We start with a 65-residue minibinder that lays one of its strands alongside a strand of the target, a pyridoxamine 5'-phosphate oxidase N-terminal domain-containing protein. Every structure and binding effect here is computed, not measured.

Here is the target: MPELAEAEARRRFTAARVARLATVDEAGRPHQVPVVCVTVSAEGTGAADRIVTAVDHKPKTTARLKRLRNIAAHPAVCLLADAYDEDWDHLWWVRADGEASVLTPGAADPAVRQAHARAVGLLCAKYPQYRDDPPAGPVIAVTVRRWSGWQARAEPSGRRTPCTPVVPETHEE

And here is our starting design: GLEELEEVVRRIQEKLKERYGPGVVRADEPILVDSNGLTAVYYIPVIDEDGNVIEFYEVTIELKR

On the binder's third strand, F56 and E58 make backbone hydrogen bonds with target T39, S41 and E43. The binder's first helix also meets target E43, and continues toward a target helix carrying R10, R11 and T14. Binder D34 and Y43, on the first and second strands, rest against another target helix around R118.

## Design 1: position 20

We begin in the binder's helix with Y to W at position 20, which is expected to enhance affinity greatly. Tyrosine lies against target R11 and hydrogen-bonds to T14. Tryptophan gives up that bond but touches both R11 and A15, so its broader ring probably covers this patch better. We carry W20 forward.

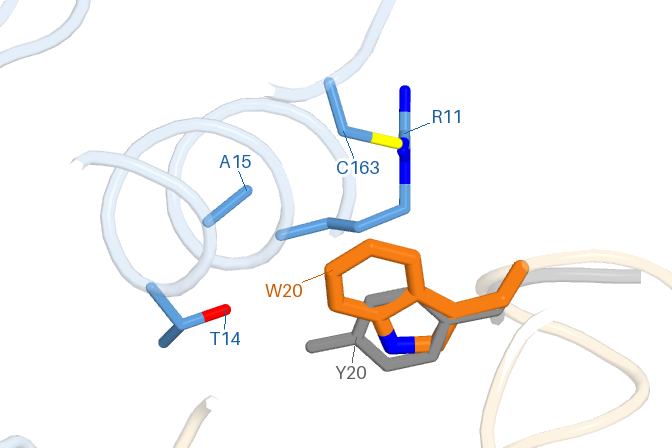
Y to W at position 20, with the old side chain gray, the new one orange, and target R11, T14 and A15 blue. Each close-up shows one of several predicted models, with close polar atoms joined by dashes; some don't hold up in repeat predictions, and the text doesn't count them.

## Design 2: positions 19 and 43

Next come R to S at position 19 and Y to I at position 43, and the pair underperforms in silico. Serine removes a positive charge near target R10 and makes a backbone hydrogen bond to target R11. Isoleucine, however, loses target R118 and only grazes L122, while binder D34 loses its salt bridge. Those losses may outweigh the relief from repulsion.

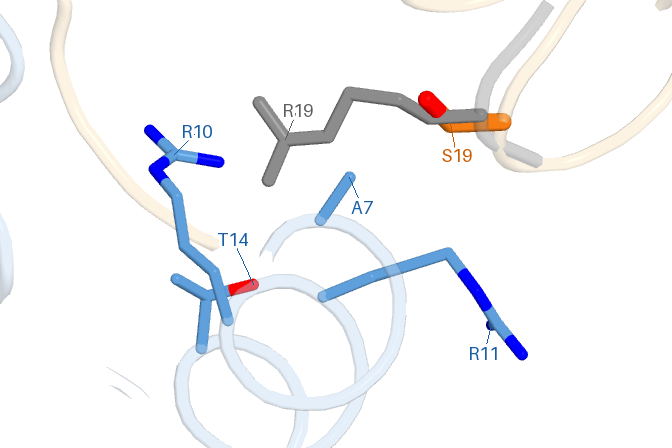
R to S at position 19, beside target R10 and R11.

## Design 3: position 58

With E to Y at position 58, we expect a much weaker binder. The glutamate pairs with the target strand and forms a salt bridge with target R50, which a neutral ring cannot do. The variant has no reliable predicted placement, so the cause stays uncertain.

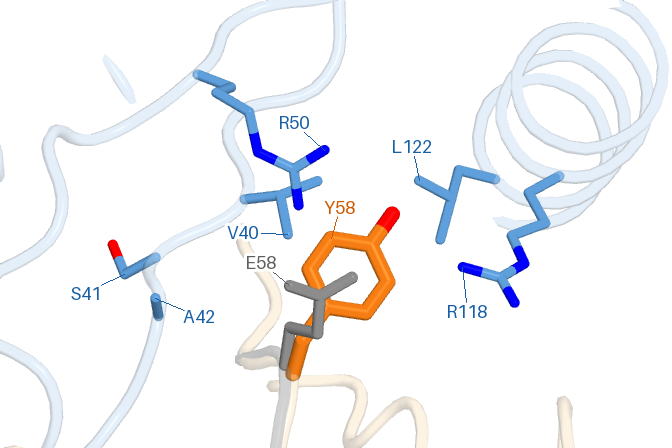
E to Y at position 58, overlaid on the earlier pose near target S41 and R50.

## Design 4: position 34

D to E at position 34 is predicted to be harmless, with no real gain. Either acid forms a salt bridge with target R118, and the extra packing from the longer glutamate seems to add little. We keep aspartate.

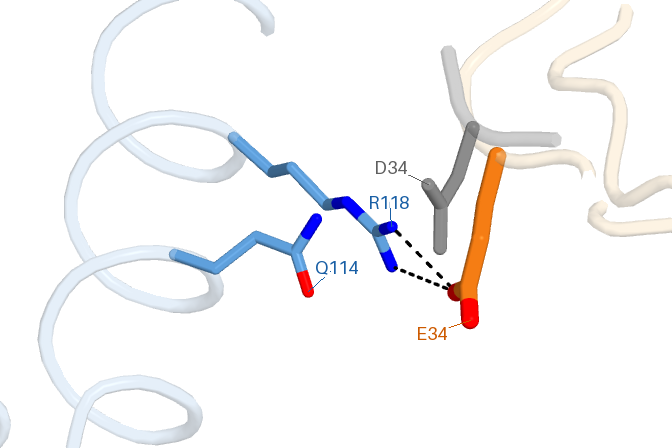
D to E at position 34, with target Q114 and R118.

## Design 5: positions 44, 53 and 55

Now take I to V at position 44, V to Y at position 53 and E to M at position 55. Together they outperform the best design so far in silico, and all three stay.

Position 44, on the second strand, makes no lasting target contact. Loop residue 53 still touches target A125 and K126 and keeps its backbone bond to R17, while third-strand residue 55 still meets target T14 and T39. A larger ring and an uncharged methionine may suit those surfaces, but the contacts don't single out a cause.

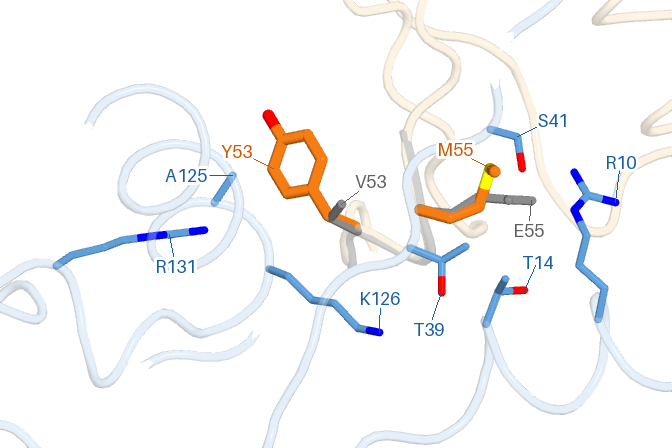
V to Y at position 53 and E to M at position 55, with target T14, T39, A125 and K126.

## Design 6: position 43

On its own, Y to M at position 43 is predicted to be very harmful. Tyrosine spans target R118 and L122, whereas methionine touches V40 and R118. Losing the hydrophobic contact with L122 is a plausible cost.

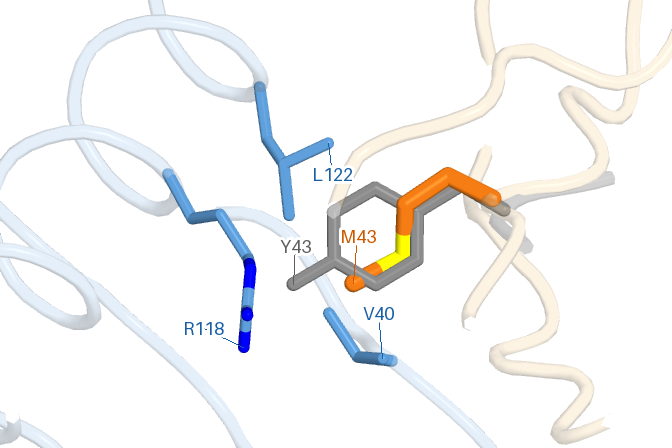
Y to M at position 43, among target V40, R118 and L122.

## Design 7: positions 43, 53 and 54

Here Y to M at position 43 comes with Y to V at position 53 and I to L at position 54. Expected affinity is about level with the best design so far, which we retain.

Valine keeps the loop's contacts, and leucine loses target T14 while holding a backbone bond to K126. Notice that methionine now reaches target L122 as well. That may explain why it is tolerated here, though we cannot say which companion substitution allows it.

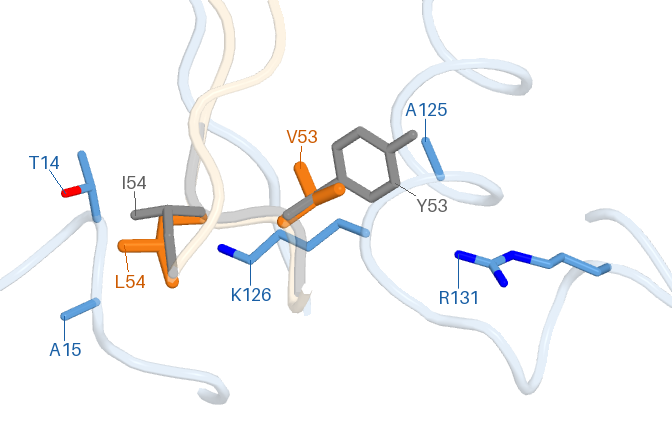
Y to V at position 53 and I to L at position 54, near target T14, A125 and K126.

## Design 8: positions 20, 56 and 59

Combining W to Y at position 20, F to L at position 56 and V to K at position 59 is expected to reduce affinity sharply. Beforehand, W20 covers target R11 and A15, F56 sits against target V38 and L122, and V59 just brushes target E43. Afterward, no dependable arrangement emerges. Shrinking two aromatic side chains could be responsible, but the effects are entangled.

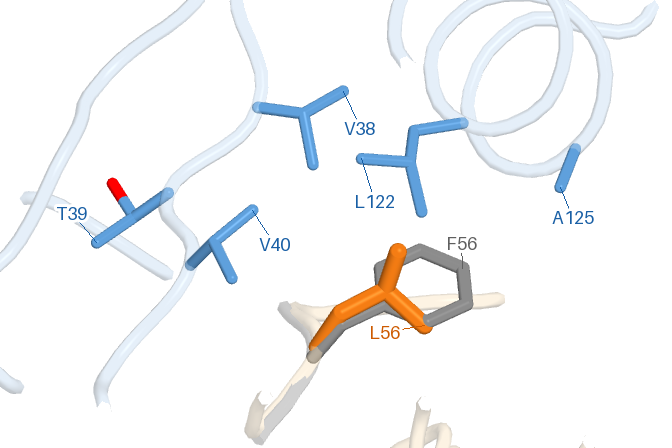
F to L at position 56, overlaid on the earlier pose near target V38 and L122.

## Design 9: position 56

What about F to Y at position 56? It underperforms in silico. The ring still meets target V38 and L122, and the backbone bonds survive, so the contacts offer no clear explanation. Perhaps the added hydroxyl is poorly accommodated in these nonpolar surroundings.

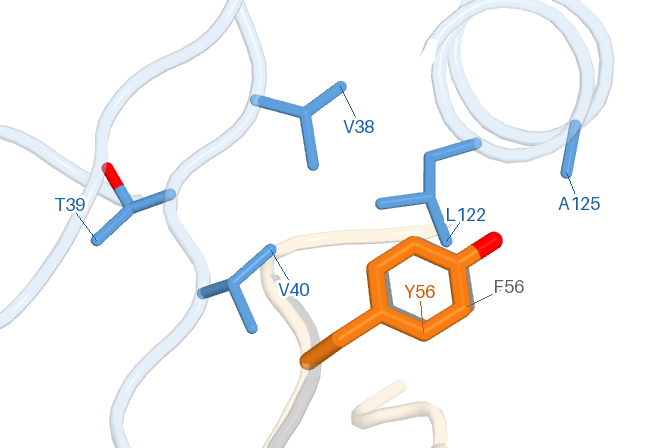
F to Y at position 56, with target V38, T39 and L122.

## Design 10: positions 43 and 58

Pair Y to M at position 43 with E to N at position 58, and the design is expected to be a far weaker binder. The modelled binder sits differently: M43 meets target L68 and P138, while N58 leaves the strand pairing and R50 salt bridge to hydrogen-bond with target T104 and G106. These new contacts likely signal that the original interface has been undermined.

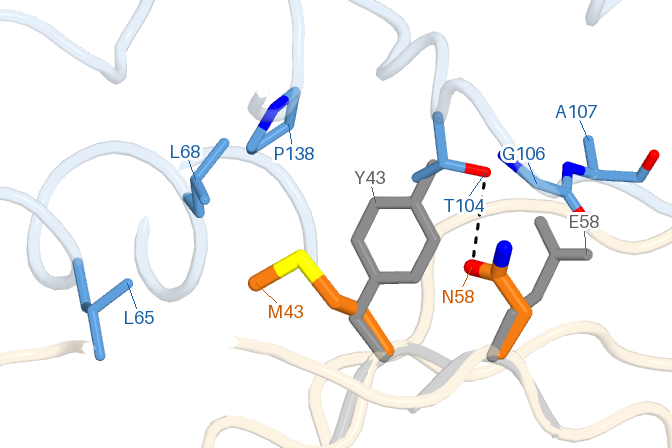
E to N at position 58 and Y to M at position 43, with the old binder overlaid on the new pose near target L68, T104, G106 and P138.

## Design 11: positions 15 and 56

K to E at position 15 with F to W at position 56 underperforms badly in silico, leaving the binder's placement unresolved. The helix lysine forms a salt bridge with target E43, which glutamate could instead repel. Tryptophan may also be too bulky beside target V38 and L122. Either or both could matter.

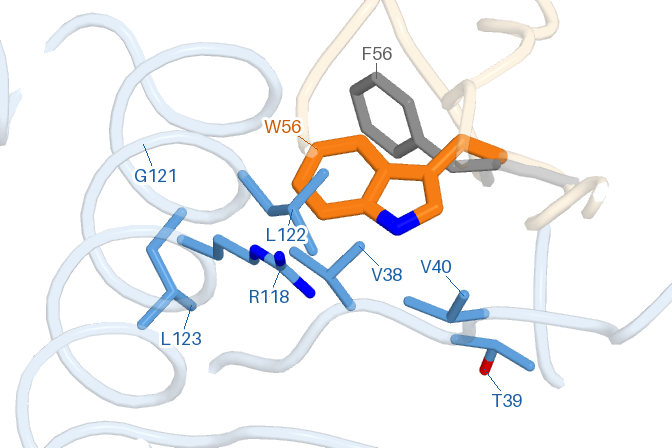
F to W at position 56, overlaid on the earlier pose near target V38, G121 and L122.

## Design 12: positions 12, 43 and 54

We turn to I to V at position 12, Y to K at position 43 and I to L at position 54, a set predicted to be very harmful. The original residues touch target E43, R118 with L122, and T14, respectively; their replacements cannot be located reliably. Lysine beside the positive R118 is a reasonable suspect, though it is never tested alone.

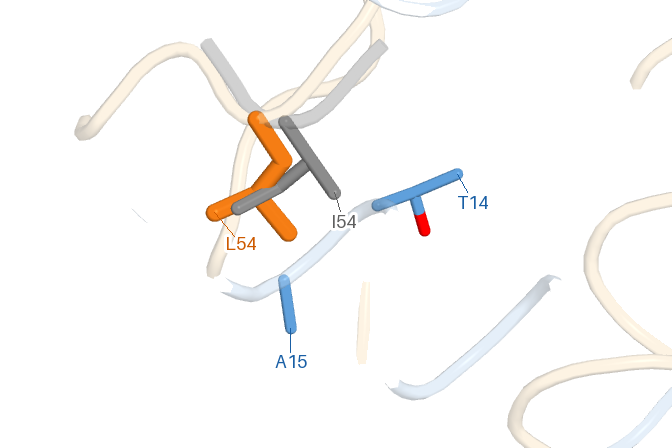
I to L at position 54, overlaid on the earlier pose near target T14 and A15.

## Design 13: position 43

Y to R at position 43 is expected to reduce affinity greatly. There is no trustworthy model of this complex, but we can infer that a positive side chain is a poor replacement for a ring lying against target R118 and the hydrophobic L122.

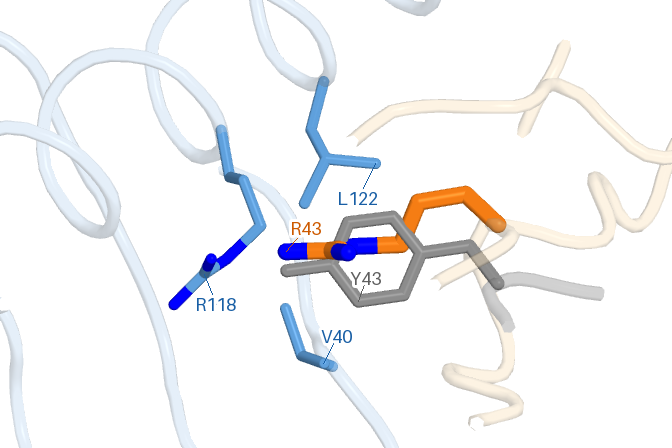
Y to R at position 43, with target V40, R118 and L122.

## Design 14: position 20

Now consider W to Y at position 20 by itself. In silico, it underperforms by a wide margin. Tyrosine keeps the contact with target R11 but loses A15, mirroring the first design and supporting the idea that tryptophan's reach matters.

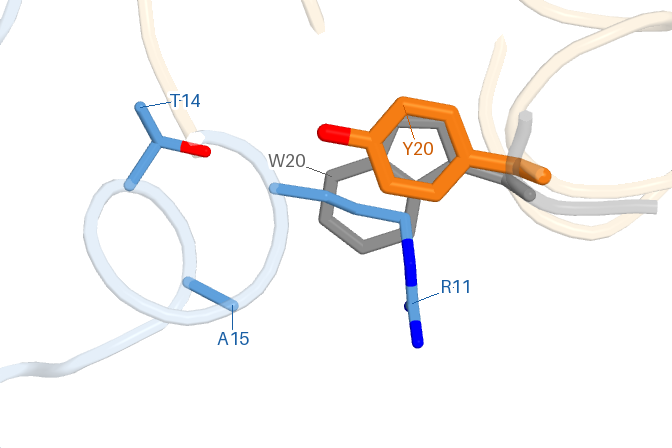
W to Y at position 20, against target R11, T14 and A15.

## Design 15: positions 8 and 19

Two helix substitutions, V to A at position 8 and R to E at position 19, are together predicted to be helpful. Where arginine puts a like charge beside target R10, glutamate forms a salt bridge. Alanine scarcely reaches target E43, and binder K15 loses its bridge to that residue. The charge reversal is the likelier source of the gain, though it isn't isolated. We carry both forward.

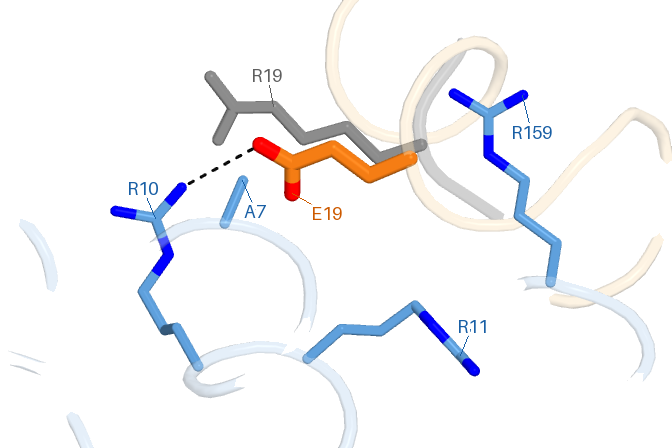
R to E at position 19, near target A7, R10 and R11.

## Design 16: positions 34 and 54

D to E at position 34 plus I to L at position 54 leaves expected affinity essentially unchanged. Glutamate keeps the salt bridge with target R118 but drops a hydrogen bond to Q114. Leucine keeps the backbone bond to target K126 but slips off T14. The lost contacts appear dispensable, and we adopt neither substitution.

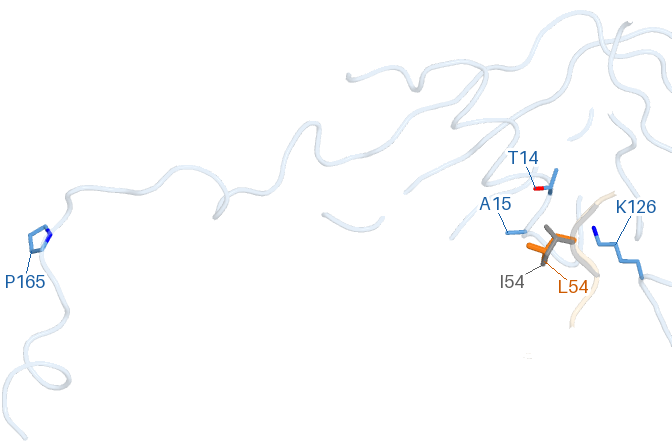
I to L at position 54, with target T14, A15 and K126.

## What this target wants

The best overall is design 15, expected to be a much stronger binder than our starting point. It carries A8, E19, W20, V44, Y53 and M55.

Here is its sequence: GLEELEEAVRRIQEKLKEEWGPGVVRADEPILVDSNGLTAVYYVPVIDEDGNYIMFYEVTIELKR

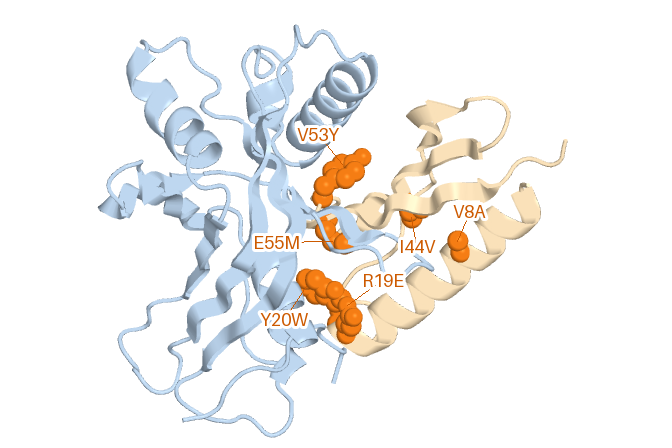
The whole final complex, with the target pale blue, the binder pale orange, and side chains that differ from the start as orange spheres.

So what do the predictions favor? First, a binder strand paired with target T39, S41 and E43, carrying phenylalanine at 56 against target V38 and L122, and glutamate at 58. Around it they favor aromatic side chains: tryptophan at 20 over target R11 and A15, and tyrosine at 43 across target R118 and L122.

They also favor acids facing the target's arginines, with glutamate at 19 for R10 and either acid at 34 for R118. Binder E19, Y53 and M55 earn their places only in combination with other substitutions, while position 54 appears to accept isoleucine or leucine.

The predictions argue against a positive charge at 43, tyrosine at 20, 56 or 58, and probably other changes of size at 56. Methionine at 43 is tolerated only in the design where it still reaches target L122, a reminder to judge each side chain together with its neighbors.